Designing a nanobody against a Quadrisphaera TfoX/Sxy family protein

The target is a TfoX/Sxy family protein from Quadrisphaera: MAPVPADASDERRAQRRLGQELLDEVAADLAALPGSSRRRMFGCEGLFTAGRVVAFVDGDGALVVKLPPDRASDLVAEGTATRVRMGRSPAREWVAVPRAGAADELRPLWAELVRASYDHVSSGAPRPS

The starting nanobody, numbered sequentially along its chain: QVQLVESGGGSVQPGESLRLSCQASGRISSLNVMAWYRQAPGKQRELVARINRVGFPFYGDSAWGRFTISRDNTRNTVYLQMTSLNVEDTAVYYCNGIDYRDGYRENAEDYWGRGTQVTVSS

Folding the sequences together gives this model.
């Protein structure tokens, strides 16, 4: 009789833990950036700048970052990321990058995107006139 | 609708190579990602490799350095070239394609082939 596979919640927790480990590695390389800090959110440890979210890992282990809308759209179109709904704001800036691949290949991509999110969040949103 | 059909599986000895193919039909231009997964008896299905629409590949830990994924959009086909096979590579290999639709994961459509058996034994 074939073994029974593990249930989906165990798999999701494992994927989330692996995603958190990769974000922790990338965030450590960015620790010298002005205003950067680590804080708990949504049951994970996210990266913040000046109290604003830069990056975190979702329940599936995917990296969530905030990017300029045109860049977010390009990543979705090419199949690198999917869109994420964040709160009440339009979710055109937020994307999730799945942890599909070896950590050594994902690390440069995640580092680039976390840095891009840091830069975008640090520059702030346009102010109403 | 997209249908995915795998081929190229079979029995080989350790150290040998195999090339898997996955032919997609229907509206292939809507697939943002194509991938190979595998499931060995008693194990969870795991990602082997994925390739996005512009040809950037990502590899799972078990495949890195030994397997190559590629995509031929003119033939609507994704390939997995496997080298240096060992008994731990014995599994059913599944082709997967994902249409992101409006870009949100909850609205994405996953397509799966029926799988092709790869058996590595001495």
């Amino acid at each position: 009789m074939a073994p029974v596979p593990a249930d989906a919640s165990d798999e999701r927790r494992a994927q989330r833990r692996l995603g958190q480990e990769l974000l922790d590695e990338v965030a450590a390389d960015l620790a010298a950036l002005p205003g950067s800090s680590r804080r708990r959110m949504f049951g994970c440890e996210g990266l913040f700048t000046a109290g604003r979210v830069v990056a975190f890992v979702d329940g599936d282990g995917a990296l969530v970052v905030k990017l300029p809308p045109d860049r977010a759209s390009d990543l979705v179109a090419e199949g690198t990321a999917t869109r994420v709904r964040m709160g009440r704001s339009p979710a055109r800036e937020w994307v999730a990058v799945p942890r599909a691949g070896a950590a050594d290949e994902l690390r440069p991509l995640w580092a680039e995107l976390v840095r891009a999110s840091y830069d975008h969040v640090s520059s702030g949103a346009p102010r109403p006139s | 609708q997209v249908q995915l059909v795998e081929s190229g599986g079979g029995s080989v000895q350790p150290g040998e190579s195999l090339r898997l193919s996955c032919q997609a039909s229907g509206r292939i231009s809507s697939l943002n990602v194509m991938a190979w997964y595998r499931q060995a008896p008693g194990k969870q299905r795991e990602l082997v490799a994925r390739i996005n629409r512009v040809g950037f590949p990502f590899y799972g830990d078990s495949a890195w350095g030994r397997f190559t994924i590629s995509r031929d959009n003119t033939r609507n086909t994704v390939y997995l070239q496997m080298t240096s096979l060992n008994v731990e590579d014995t599994a059913v290999y599944y082709c997967n394609g994902i249409d992101y639709r409006d870009g949100y994961r909850e609205n994405a459509e996953d397509y799966w082939g029926r799988g092709t058996q790869v058996t590595v034994s001495s």

All structures and binding effects described here come from computed models of the complex, not from measurements.

1. Q: The nanobody's V54, in CDR2, rests against target E78. What does V54→Y do? A: The predicted effect is strongly negative, and the starting design remains the parent sequence. The variant cannot be placed reliably on the target, so the idea that tyrosine is too bulky here is only an inference.

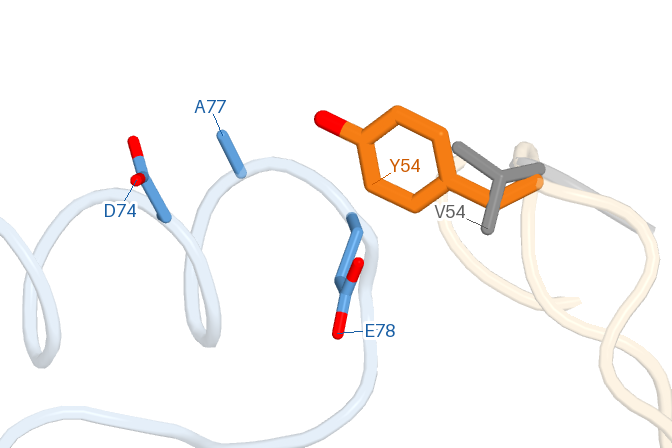
V54→Y overlaid on the parent's pose near target D74, A77 and E78, with the old side chain gray, the new one orange and target residues blue. Each close-up shows one of several predicted models, with close polar atoms joined by dashes; some don't hold up in repeat predictions, and the text doesn't count them.

2. Q: N52 in CDR2 lies against target E78 and G79, hydrogen bonding to the E78 backbone and to T80. How does N52→H fare? A: The calculation heavily disfavors it, so N52 stays. No dependable binding mode emerges. A histidine ring may be unable to reproduce the hydrogen bond geometry of the smaller amide.

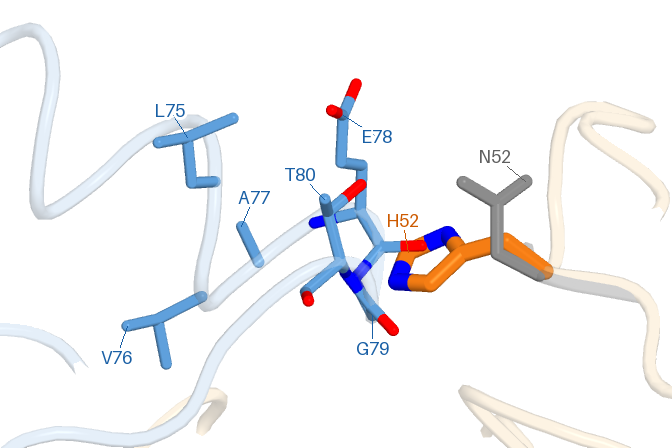
N52→H overlaid on the parent's pose beside target E78, G79 and T80.

3. Q: N32 in CDR1 hydrogen bonds to the backbone of target V76 and A77, while F56 in CDR2 has no consistent partner. What happens with N32→H/F56→R? A: The predicted effect is positive, and this becomes the parent sequence. H32 packs against target A77 and G79, and R56 just grazes target L109. Ring packing may help, as may a positive charge near an acidic surface, but neither mutation can be credited alone.

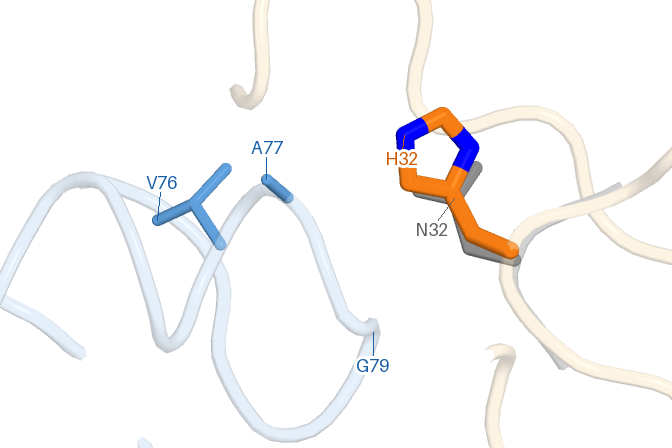
N32→H with target V76, A77 and G79.

4. Q: V33 in CDR1 touches target G79, and V54 touches target E78. Y59 in CDR2 shares a backbone hydrogen bond with target A102 and leans on E105. What comes of V33→K/V54→S/Y59→H? A: It is strongly disfavored by the calculation and is dropped. H59 keeps the backbone link and hydrogen bonds to target E105, but K33 finds no lasting partner, S54 hardly reaches target E78, and the nanobody's Y100 comes away from target G79. Replacing both valines with polar residues plausibly costs more packing than the hydrogen bonds repay.

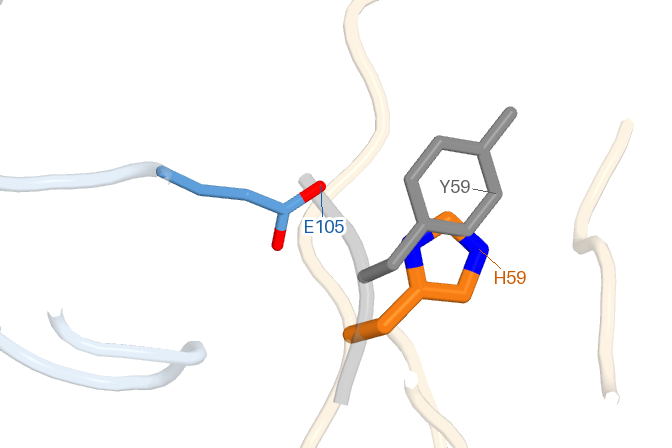
Y59→H beside target E105.

5. Q: In CDR3, Y100 sits against target G79 and T82, and G103 bonds backbone to backbone with target R83. What is the effect of Y100→W/G103→H? A: The prediction is negative, leaving the parent sequence unchanged. W100 spreads across target G79 through T82, while H103 keeps the backbone bond and reaches target V76. In CDR1, however, H32 loses target A77 and V33 loses target G79. The added bulk in one loop may displace its neighbor.

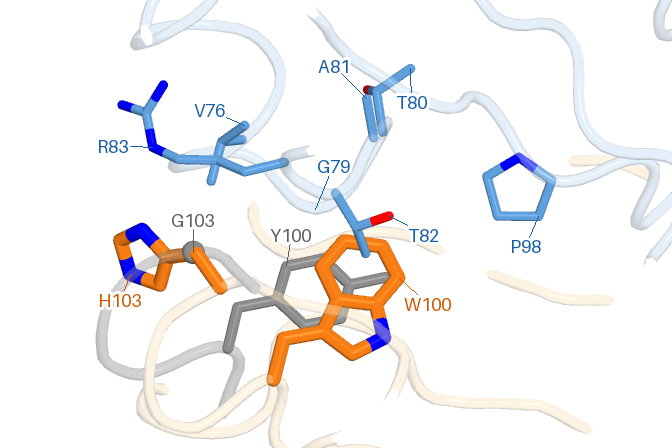
Y100→W/G103→H with target V76 and the stretch from G79 to R83.

6. Q: Y104 in CDR3 lies along target R83, V84 and R85. How does Y104→W compare? A: It is favored by the calculation and joins the parent sequence. W104 covers the same residues. Elsewhere, N52 regains its hydrogen bond to the target's E78 backbone, and Y100 gains contact with target V76 and a bond to the G79 backbone. The broader ring may fit this stretch better and help seat the other loops.

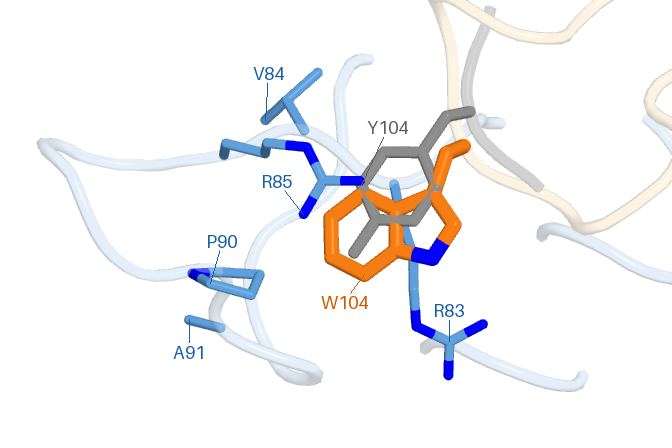
Y104→W alongside target R83, V84 and R85.

7. Q: F58 in CDR2 contacts target E105, L106 and L109, and Y59 bonds through its backbone to target A102 and E105. Y100 covers target V76, G79, A81 and T82 and bonds to the G79 backbone. What about F58→I/Y59→F/Y100→F? A: The predicted effect is positive, and all three mutations carry forward. I58 touches only target L106, F59 preserves the tyrosine's contacts, and F100 keeps the packing without the hydrogen bond. Both hydroxyls appear dispensable, though the contacts do not explain the gain.

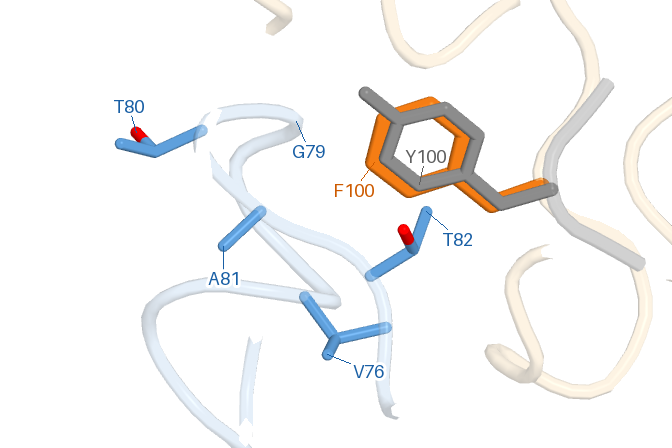
Y100→F among target V76, G79, A81 and T82.

8. Q: R53 in CDR2 hydrogen bonds to the backbone of target A77, and meets target E78 through packing and a backbone bond. What does R53→K change? A: The predicted effect is about neutral, and the parent sequence keeps R53. K53 retains both interactions with target E78 but loses the A77 bond, while F100 slips off target A81. Those lost contacts seem to matter little.

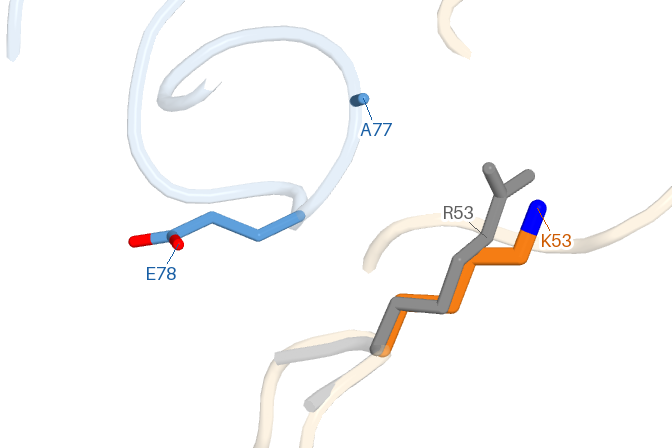
R53→K next to target A77 and E78.

9. Q: H32 rests on target A77 and G79. R105 in CDR3 now forms a salt bridge with target D58, shares a backbone bond with R83 and packs against V84 and A96. How does H32→Y/R105→H turn out? A: The calculation is strongly against it, and neither mutation is kept. The modelled complex is too uncertain to read contacts from. Histidine, shorter and mostly uncharged, probably cannot sustain the salt bridge, although Y32 may share the blame.

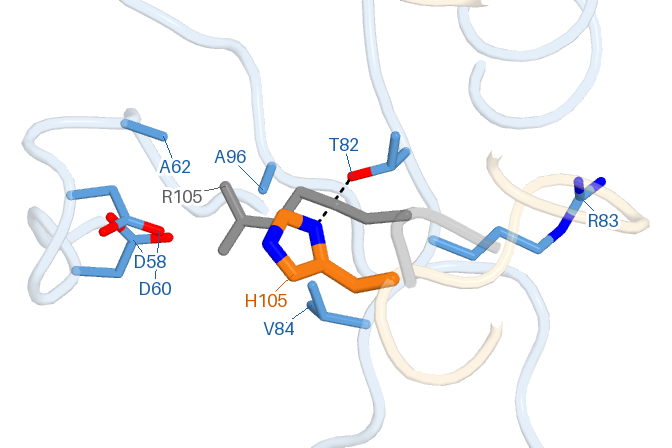
R105→H with target D58, R83, V84 and A96.

10. Q: In the parent sequence, R56 now makes a salt bridge with target E112, as R105 does with target D58. What follows from R56→M/R105→V? A: The predicted effect is negative, so both arginines stay. M56 only brushes target E78 and T80, while V105 keeps the backbone bond to target R83 and packs against T82 and V84. The nanobody's R50 trades packing for a hydrogen bond at target A100, and F59 loses its bond to target E105. Removing both salt bridges is the likeliest cost.

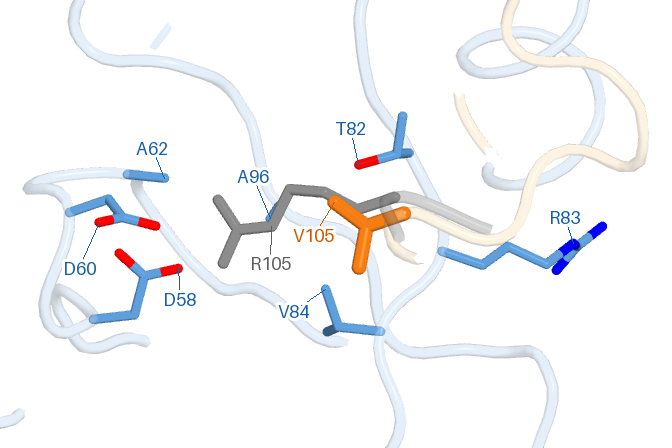
R105→V near target D58, T82, R83 and V84.

11. Q: F100 lies over target V76, G79, A81 and T82. What does F100→D do? A: This variant is heavily disfavored by the calculation and is set aside. D100 makes only glancing contact with target V76, A81 and T82, and R53 loses its bond to the target's A77 backbone. A short, charged side chain seems poorly suited to this uncharged patch, where it would shed water with little in return.

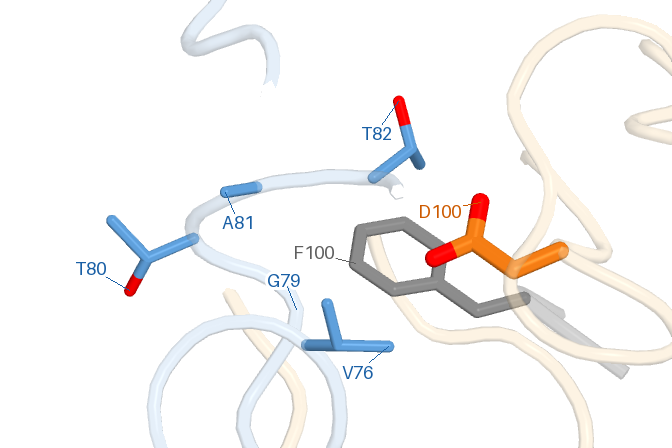
F100→D facing target V76, G79, A81 and T82.

12. Q: R56 and R105 pair with target E112 and D58, and I58 touches target L106. What is the result of R56→E/I58→L/R105→A? A: A large negative effect is predicted, and the parent sequence stands. L58 packs against target E105 and L106, but E56 sits near the like charge of target E78, and A105 scarcely reaches target T82 and R83. Repulsion probably compounds the loss of the salt bridges.

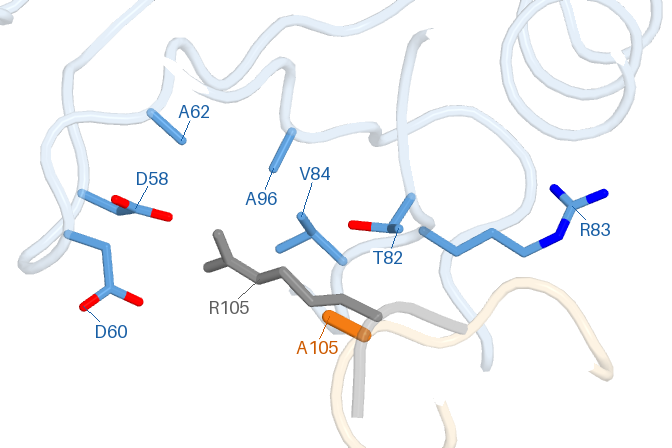
R105→A with target D58, T82, R83 and A96.

13. Q: N52 hydrogen bonds to target E78 and T80, P57 in CDR2 lightly touches target E105, and G103 pairs with the backbone of target R83. How does N52→R/P57→E/G103→L fare? A: The calculation strongly disfavors it, and it goes no further. There is no trustworthy pose to inspect. The earlier N52→H result makes a larger residue at 52 a suspect, but replacing proline and glycine could also reshape the loops.

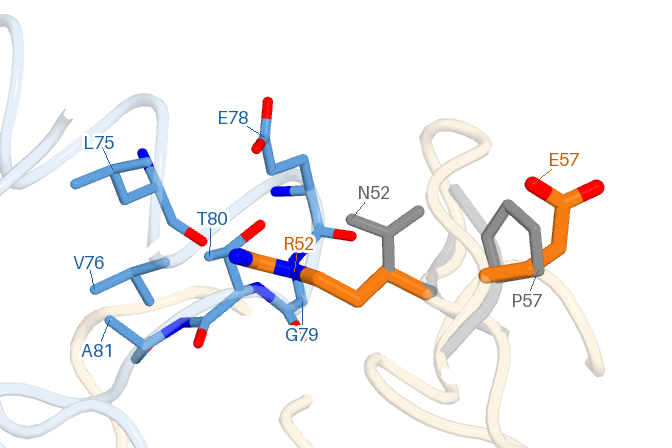
N52→R/P57→E overlaid on the parent's pose, with target E78, G79 and T80.

14. Q: F59 bonds through its backbone to target A102 and E105, W104 covers target R83, V84, R85 and R92, and R105 pairs with target D58. What happens with F59→Y/W104→Y/R105→P? A: The predicted effect is negative, and nothing is carried forward. Y59 loses the bond to target E105, Y104 covers only target R83 and R85, and F100 leaves target A81. P105 touches just target T82. Proline has neither a charge nor a backbone NH, which may explain part of the decline, alongside the smaller ring at 104.

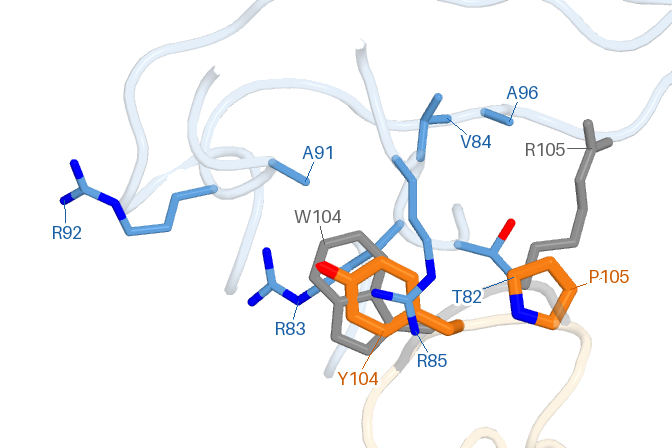
W104→Y/R105→P beside target T82 through R85, R92 and A96.

15. Q: Besides making their polar contacts, F59 packs against target E105, and R105 against target V84 and A96. What does F59→I/R105→I bring? A: It is strongly disfavored by the calculation, so the parent sequence holds. I59 retains only the backbone bond to target A102, I105 contacts only target T82, and F100 loses target V76. Short, branched side chains apparently cannot supply the same reach, though each mutation's share is unclear.

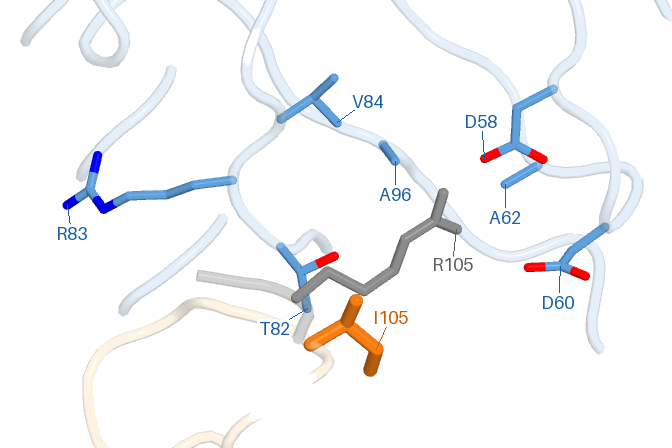
R105→I near target D58, T82, V84 and A96.

16. Q: R53 engages target A77 and E78, F59 meets target A102 and E105, and R105 spans target D58, R83, V84 and A96. What is the effect of R53→S/F59→M/R105→F? A: The prediction is strongly negative, and the variant is discarded. No reliable arrangement of the complex is found, so contacts cannot explain it. Losing R105 is a plausible cause, since every variant lacking it falls behind, though always with other mutations present.

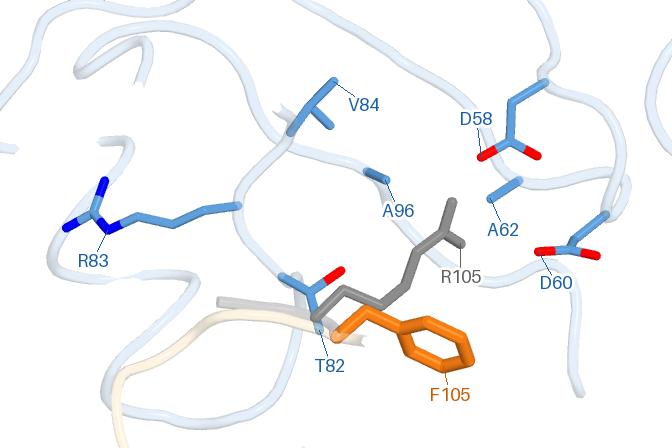
R105→F with target D58, R83, V84 and A96.

The best design overall is variant 7, carrying N32→H/F56→R/F58→I/Y59→F/Y100→F/Y104→W. The calculation favors it over the start by a wide margin and models its interface with confidence.

Its sequence: QVQLVESGGGSVQPGESLRLSCQASGRISSLHVMAWYRQAPGKQRELVARINRVGRPIFGDSAWGRFTISRDNTRNTVYLQMTSLNVEDTAVYYCNGIDFRDGWRENAEDYWGRGTQVTVSS

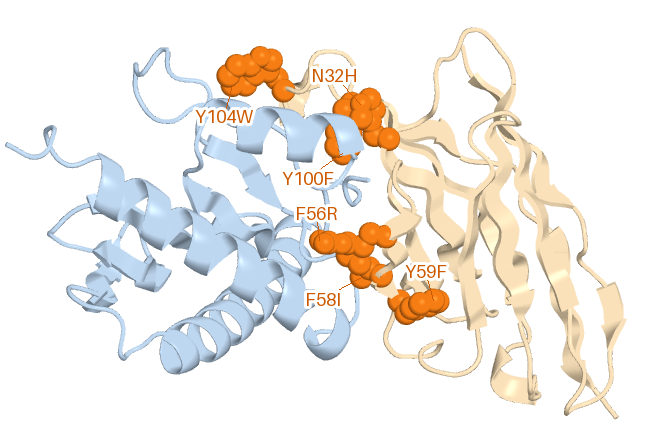
The whole final complex, with the target pale blue, the nanobody pale orange and side chains that differ from the start as orange spheres.

What does this target want from a binder? In CDR3, the predictions favor aromatic packing: phenylalanine at 100 over target V76, G79, A81 and T82, and tryptophan at 104 along target R83 to R85 and R92. Y104→W is the only gain traced to a single mutation. Around these rings, G103 and R105 bond to the backbone of target R83, and E106 pairs with target R85. The models also favor arginines at 105 and 56, long and charged enough to pair with target D58 and E112, although neither position is varied alone.

Around target A77 to T80, the predictions favor a close fit from H32, V33, N52 and V54, with either arginine or lysine at 53. Further along CDR2, they favor hydrophobic I58 on target L106 and a ring at 59 against target E105, with its backbone bonded to target A102.

The calculations most directly warn against larger residues at 52 or 54 and an acid at 100. Combined mutations also suggest avoiding an acid at 56, polar replacements for the valines at 33 and 54, added bulk at 100 and 103 together, and giving up R105.